# Designing a nanobody against a DUF7661 family protein

The target was a DUF7661 family protein from Pseudomonadota, possibly a single domain of it.

Target sequence: MKFDIYGRFKVEVRRENDSWIVYRSELGKRSRLYDIVVPPDLMEGEIATYLDDIFHEYARYGESVEVLGD

Starting nanobody, numbered sequentially rather than by an antibody scheme: QVQLVESGGGLVQTGDSLRLSCAASGRTEDTNALGWFRQAPGKERELVAAILPRSGYTYYADFAKGRFTISRDNAKNMLYLRMSSLKPEDTAVYYCAAARSPIRYYSADYYDYWGQGTQVTVSS

Computed backbone of the complex, before any changes:
């Protein structure tokens, strides 16, 4: 699943080996974000709200975490 | 700017339940992660459980899953840890902690405010 974080950067959250792994997507590169833990028991529908919580210090007025299409 | 005071520790038997309480005061609106940590003698402080106040999400260390419950009472500025099925290896000083940034809520190094700790001793 891909997410737009407040219109500033994108992350991809992938299910790998019963864990959620977070990558930052940039032009031509994908790098793993080791500091971002997404609990393995979260359902897919809960991930956007979770990311909004842990990244909220970067949010400005009315900005949100948006789920992107694959 | 945030004061945290733990209570409810003590000596209990294997299999018992115990509820720890943490009273928060001061500028609590600036905290975005709340956690319980523990430290046994000669060991590093480790996360027991955390709660993210904005979403209500709760996180548990593996040893705590199914036995411990973190909860919060916003009206009273209280954080709780209900511990059940206690074992001797749960013996430790338990700390309430609060962080301004929620990103690294799983790591003690990123918590800004700490209580004094309350001793929990579980005898066999």
């Amino acid at each position: 699943m891909k997410f737009d974080i407040y219109g500033r950067f994108k992350v991809e959250v992938r299910r790998e080996n019963d864990s959620w792994i977070v990558y930052r997507s940039e032009l031509g590169k994908r790098s793993r974000l080791y500091d971002i833990v997404v609990p393995p028991d979260l359902m897919e529908g809960e991930i956007a709200t979770y990311l909004d919580d842990i990244f909220h210090e970067y949010a400005r007025y009315g900005e949100s975490v948006e789920v992107l299409g694959d | 700017q945030v004061q945290l005071v733990e209570s409810g520790g003590g000596l209990v038997q294997t299999g018992d339940s115990l509820r720890l309480s943490c009273a928060a005061s001061g500028r609590t609106e600036d905290t975005n992660a709340l956690g319980w940590f523990r430290q046994a003698p000669g060991k590093e402080r480790e996360l027991v459980a955390a709660i993210l106040p904005r979403s209500g999400y709760t996180y548990y260390a593996d040893f705590a899953k199914g036995r411990f419950t973190i909860s919060r009472d916003n009206a009273k500025n209280m954080l709780y840890l209900r511990m059940s099925s206690l074992k001797p290896e749960d013996t430790a000083v338990y700390y309430c902690a609060a962080a301004r940034s929620p990103i690294r809520y799983y790591s003690a190094d990123y918590y800004d405010y700490w209580g004094q700790g309350t001793q929990v001793t579980v005898s066999s």

All structures here were modelled, so every effect on binding should be read as a prediction rather than a measurement.

## The binder's CDR2 and CDR3 loops

For the first mutant, R54→F in the binder's CDR2, predicted affinity declined. The substitution exchanged a flexible, positively charged side chain for a hydrophobic ring. Neither this mutant nor the starting design had a reliable pose on the target, so no contacts could explain the difference. The starting design remained the running best.

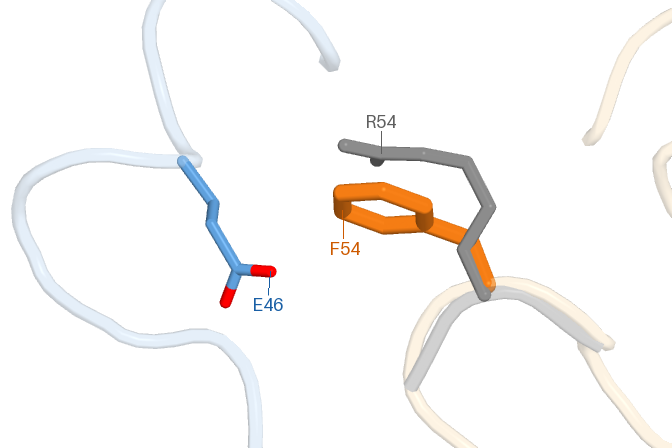
R54→F near target E46, with the old binder laid onto the new pose, the old side chain in gray, the new one in orange and target residues in blue. Throughout, dashed lines are the polar contacts of just the one model drawn; the text goes by what most predictions agree on, which may be fewer bonds.

Binding-wise, the mutant combining S101→H and Y105→W in CDR3 was predicted to be improved. A credible pose now emerged, in which binder H101 lay against E57 in a target helix and hydrogen-bonded to it, while binder W105 hydrogen-bonded to target Y50. Histidine reaches farther than serine, and tryptophan offers a broad ring with an NH donor. Either could have helped seat the loop, and this mutant could not divide the credit. Both were carried forward in the new running best.

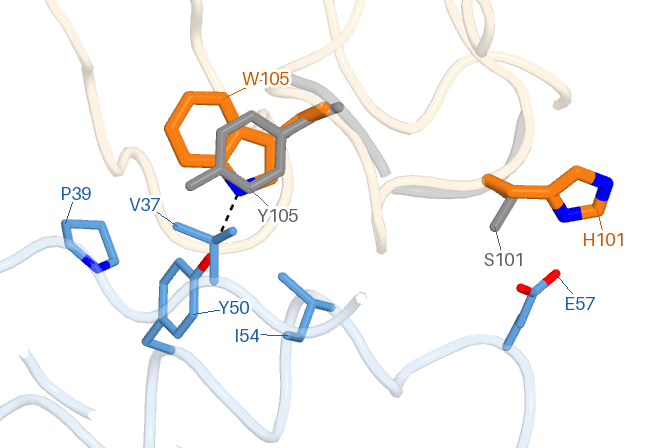
S101→H and Y105→W with target V37, P39, Y50, I54 and E57.

With W105→V, the binder was predicted to grip the target far worse. The tryptophan had hydrogen-bonded to target Y50, whereas the valine mutant could not be placed reliably. Valine is much smaller and has no side-chain donor, so lost reach and lost hydrogen bonding were both plausible causes. W105 stayed.

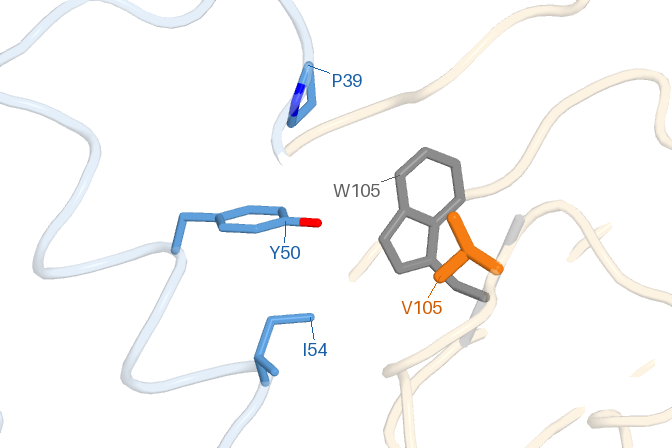
W105→V with target P39, Y50 and I54.

I103→L, also in CDR3, likely favored complex formation, according to the model. The isoleucine had rested against target I36 and F55, and the leucine met I54 and F55 instead. The two side chains are equally large but branch at different points, so leucine may simply have fitted this hydrophobic patch better. The gain came despite the loss of a hydrogen bond from binder R54 to the backbone of target D52. L103 joined the running best.

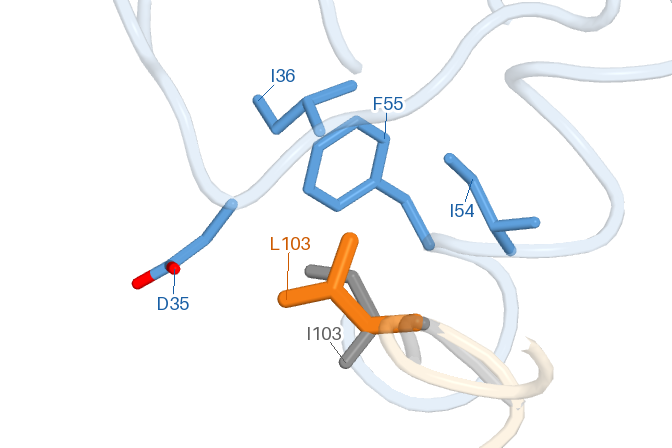
I103→L with target D35, I36, I54 and F55.

## Facing the target's Y50 to E57 stretch

Predicted binding after N32→R in CDR1 and H101→G in CDR3 was far worse than that of the running best. Binder N32 had touched and hydrogen-bonded to target H56, and binder H101 had done the same with the neighboring E57. The double mutant had no dependable pose. Arginine may have been too long for its site, and glycine removed a side chain while making the loop more flexible, but their effects could not be separated. Neither was kept.

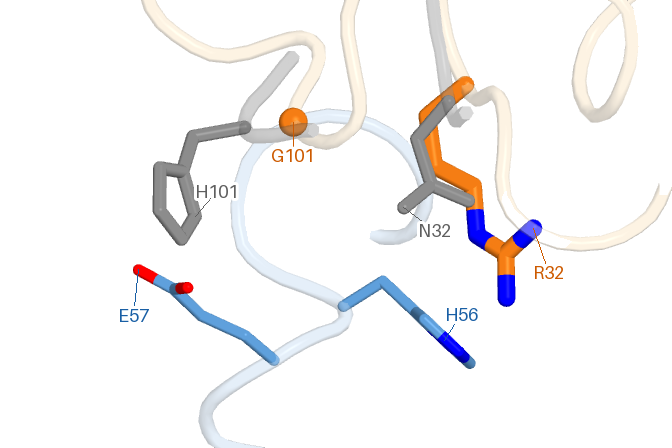
N32→R and H101→G with target H56 and E57.

Grafting W105→L onto the running best greatly loosened its predicted grip. The hydrogen bond to target Y50 was no longer possible, and the model again found no convincing pose. Leucine reaches farther than valine yet also failed to replace tryptophan, which suggested that hydrophobicity alone was not enough here.

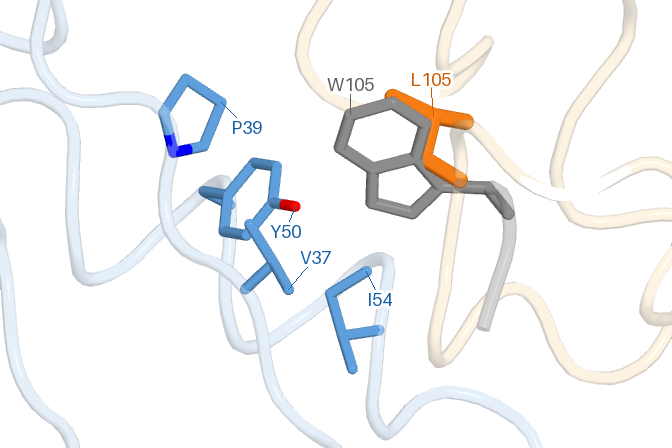
W105→L with target V37, P39, Y50 and I54.

For the L52→K mutant in CDR2, computed affinity fell sharply. Binder L52 had nestled against target Y50 and D53, and with lysine the pose became uncertain. A positive charge beside an aspartate can look attractive, but stripping water from a charged group is costly unless it pairs well. The leucine probably served as a snug nonpolar contact, and it was retained.

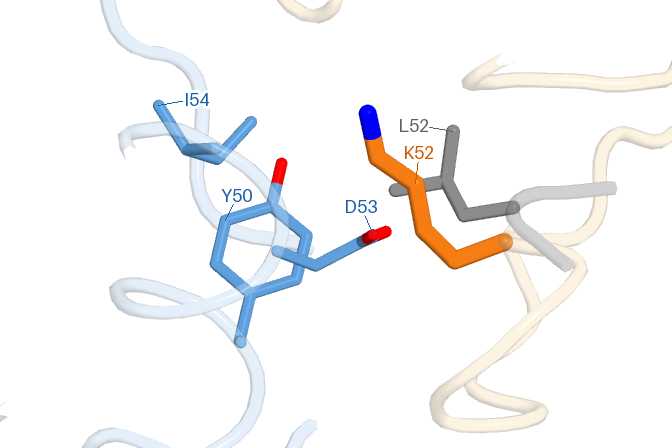
L52→K with target Y50, D53 and I54.

## Along CDR3 and the CDR2 turn

Binding-wise, the S107→R mutant in CDR3 was essentially unchanged in the prediction. Neither serine nor arginine kept up a contact with the target. Although the site carries several acidic residues, the extra positive charge apparently found no partner from this position. The running best kept its serine.

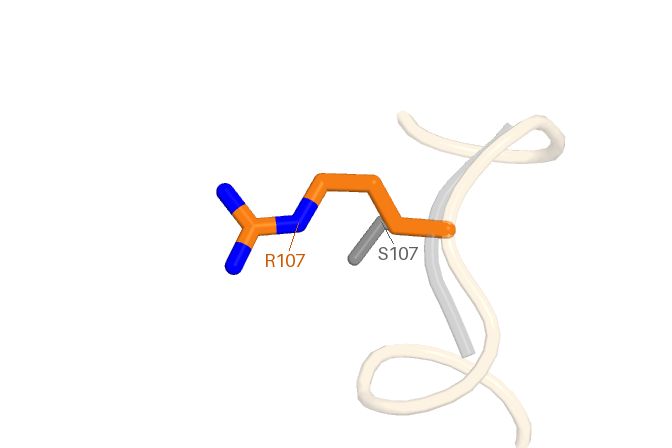
S107→R, with no target residue close enough to be drawn.

With R54→H in CDR2 and W105→I in CDR3, the binder was expected to hold the target far less well. Binder R54 had formed a salt bridge with target D52 and leaned on D53 and H56, while binder W105 had supplied the hydrogen bond to Y50. No trustworthy pose remained. Histidine is shorter than arginine and mostly neutral, but the earlier losses at position 105 suggested that removing tryptophan could have been enough on its own. Both substitutions were dropped.

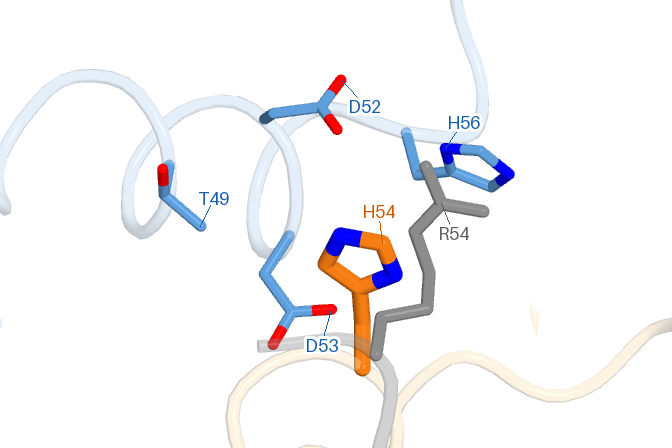
R54→H with target T49, D52, D53 and H56.

Together, S55→N in CDR2 and R104→W in CDR3 were predicted to strongly disfavor complex formation. Binder S55 had sat against target D53, hydrogen-bonding to it through both backbone and side chain. Binder R104 had lain against D35, in a target loop, and formed a salt bridge with it. The mutant lacked a well-defined pose. Asparagine may have crowded a spot suited to a small hydroxyl, and tryptophan cannot form a salt bridge, so either could have been responsible. Neither was carried forward.

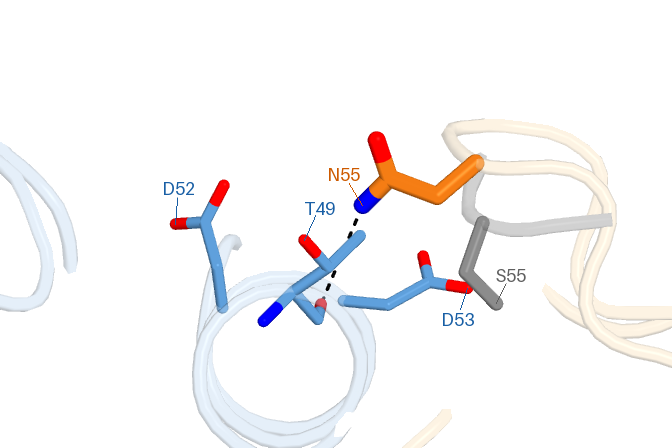
S55→N with target T49, D52 and D53.

Modelled binding after R100→V in CDR3 was on par with that of the running best. The arginine had only grazed target E57, and the valine made no lasting contact. Being near an acidic residue had apparently not made this arginine important. With nothing gained, R100 stayed.

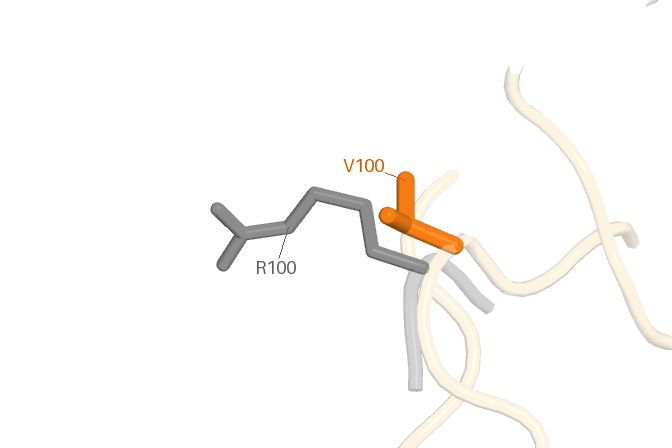
R100→V, with no target residue close enough to be drawn.

## Around the target's V37 to L42 loop and Y50

Grafting Y57→I onto CDR2 of the running best greatly improved its predicted grip. The tyrosine had contacted target P39, L42 and Y50 and hydrogen-bonded to D41. The isoleucine kept L42 and Y50, gave up P39 and D41, and added T49.

Contacts also shifted elsewhere. Binder Y59 settled against target P39 and P40, and K65 in the binder's framework formed a salt bridge with D41. Meanwhile, binder R54 lost its salt bridge with target D52, and binder R104 no longer lay as closely against D35. The compact, nonpolar isoleucine seemed to suit the patch while freeing the target loop for other binder residues. This mutant became the running best.

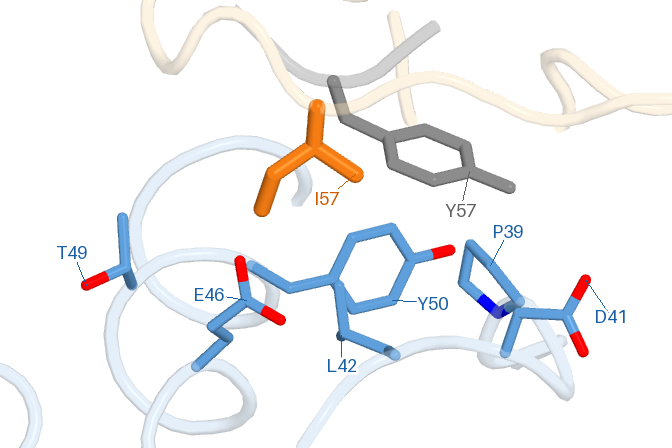
Y57→I with target P39, D41, L42, E46, T49 and Y50.

For the W105→I mutant, now tested alone, predicted affinity dropped steeply. In the running best, the tryptophan covered target V37 and P39 as well as hydrogen-bonding to Y50. Isoleucine left no reliable pose. Like valine and leucine, it presumably could not span both loop and helix, and it had no donor to offer. W105 was kept.

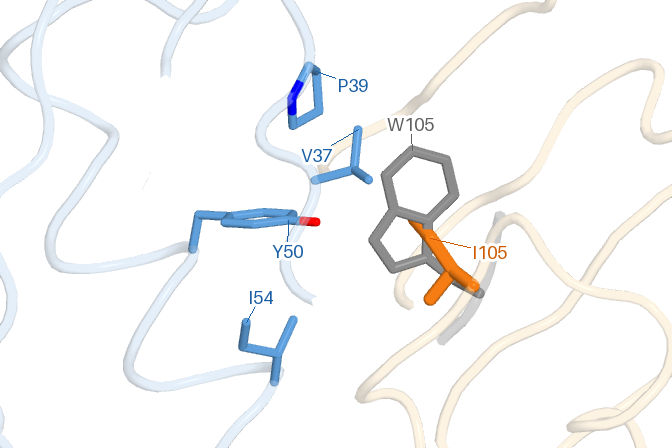
W105→I with target V37, P39, Y50 and I54.

Binding-wise, the mutant with N32→P in CDR1 and I57→H in CDR2 was severely impaired in the model. Binder N32 had touched target H56, but proline made no stable contact. The histidine retained target L42 and reached E46, while losing T49 and Y50. Binder Y59 also came away from target P40, and binder P102 from H56.

Binder R54 gained a salt bridge with target D52 and hydrogen bonds with D53 and H56, evidently without making up the loss. Proline may have distorted CDR1, or histidine may have been too polar for its patch. The pair was discarded without separating these possibilities.

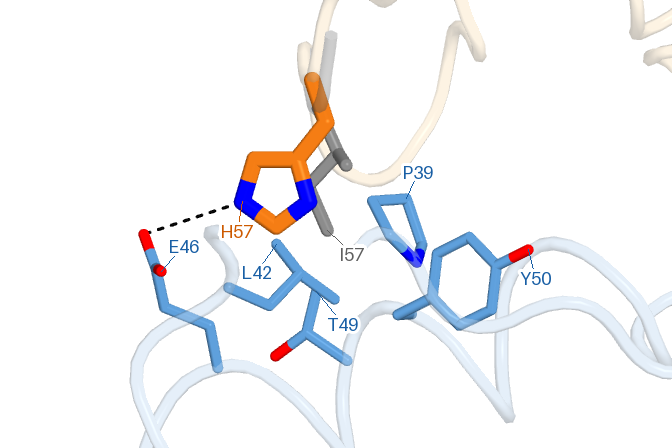
I57→H with target P39, L42, E46, T49 and Y50.

## CDR3 against target I54 to E57

With H101→S, a return to the starting residue, the binder's computed grip was far weaker. The histidine had pressed against target E57 and hydrogen-bonded to it, whereas serine only brushed it. Elsewhere, binder N32 lost target H56, I57 lost T49, and K65 lost its salt bridge with D41. New contacts from binder R54, Y59 and R104 to target H56, V37 and D35, respectively, did not compensate. This single substitution showed that H101 mattered in its own right in this design, perhaps by steadying the whole pose, and the histidine stayed.

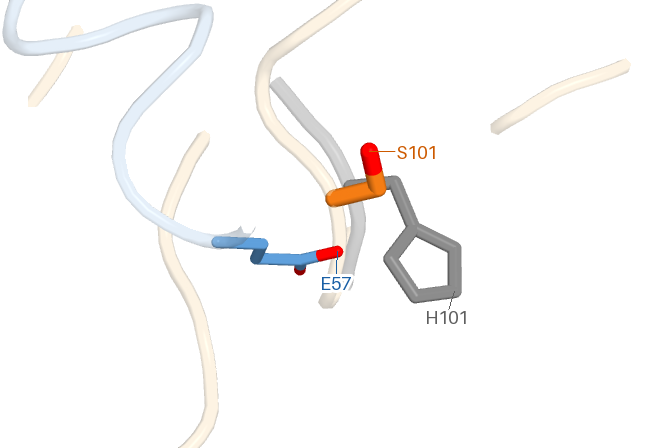
H101→S with target E57.

P102→F likely disfavored complex formation, and by a wide predicted margin. Binder P102 had been tucked against target I54 and H56, but the phenylalanine mutant could not be positioned with confidence. Proline is compact and restricts the backbone, so the larger ring may have clashed with the helix, left CDR3 less well shaped, or both. P102 was retained.

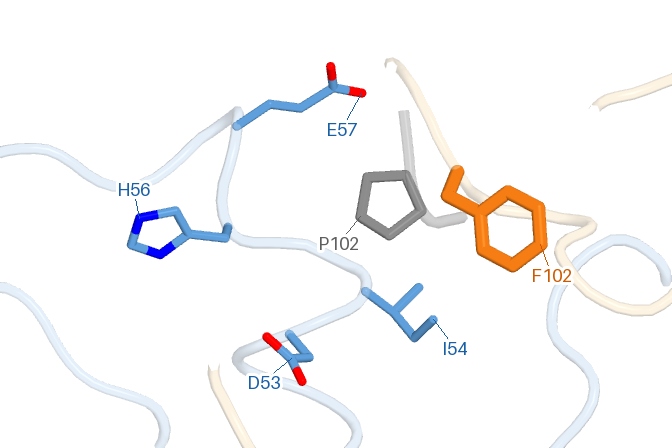
P102→F with target D53, I54, H56 and E57.

Predicted binding after H101→W and L103→E was far worse than that of the running best. Binder H101 had been hydrogen-bonded to target E57, and binder L103 had rested on F55. The mutant had no credible pose. Tryptophan may have been too bulky beside E57, and glutamate would have brought negative charge to a hydrophobic patch on an already acidic surface. Neither could be blamed alone, and neither was kept.

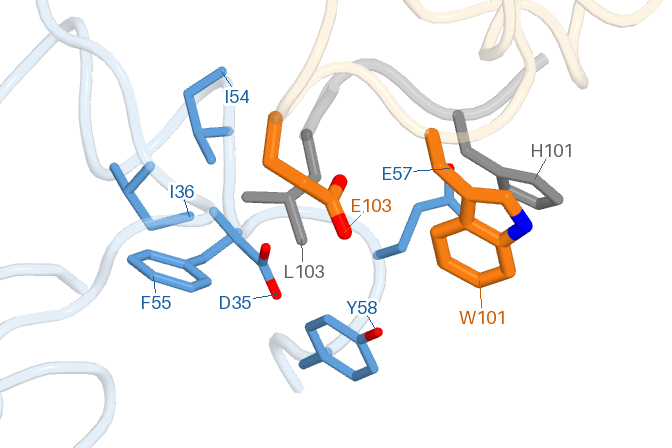
H101→W and L103→E with target D35, I36, I54, F55, E57 and Y58.

## The whole interface

The overall best design carried Y57→I, S101→H, I103→L and Y105→W. It was predicted to bind far better than the starting nanobody, with a confidently modelled interface.

Final sequence: QVQLVESGGGLVQTGDSLRLSCAASGRTEDTNALGWFRQAPGKERELVAAILPRSGITYYADFAKGRFTISRDNAKNMLYLRMSSLKPEDTAVYYCAAARHPLRWYSADYYDYWGQGTQVTVSS

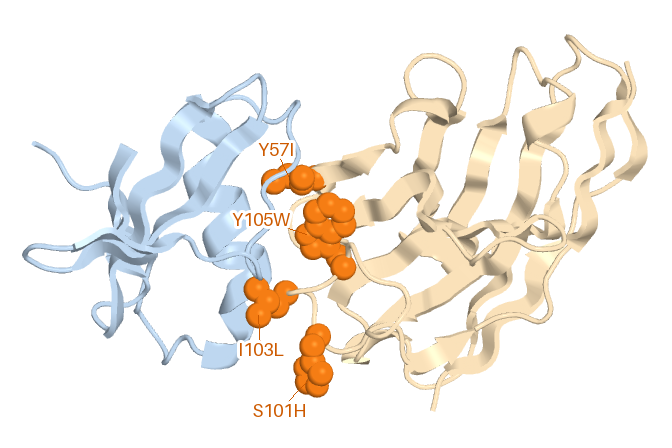
The final complex, with the target in pale blue, the binder in pale orange and side chains that differ from the start as orange spheres.

The predictions favored a binder that engaged both the target's helical face from T49 to E57 and its loop from D35 to L42. In CDR3, they favored a histidine at 101 to hydrogen-bond with target E57, a compact proline at 102 against I54 and H56, and leucine at 103 on F55. At 105 they favored tryptophan, which covered V37 and P39 while hydrogen-bonding to Y50. In CDR2, they favored nonpolar side chains: leucine at 52 against target Y50 and D53, and isoleucine at 57 against L42, T49 and Y50.

Other contacts supported this core, though their individual worth was not established. Binder N32 and R54 touched target H56, binder S55 hydrogen-bonded to D53, and binder Y59 lay on P39 and P40. Binder Y106 rested on target D35 and V37 and hydrogen-bonded to the D35 backbone, while binder K65 and R104 formed salt bridges with D41 and D35.

The predictions argued against aliphatic replacements at binder position 105, serine at 101, a bulky ring at 102 and lysine at 52. The substitutions tried at 100 and 107 made little difference. Overall, the models favored well-fitted hydrophobic side chains and a few well-placed polar partners over simply adding positive charge against this acidic target.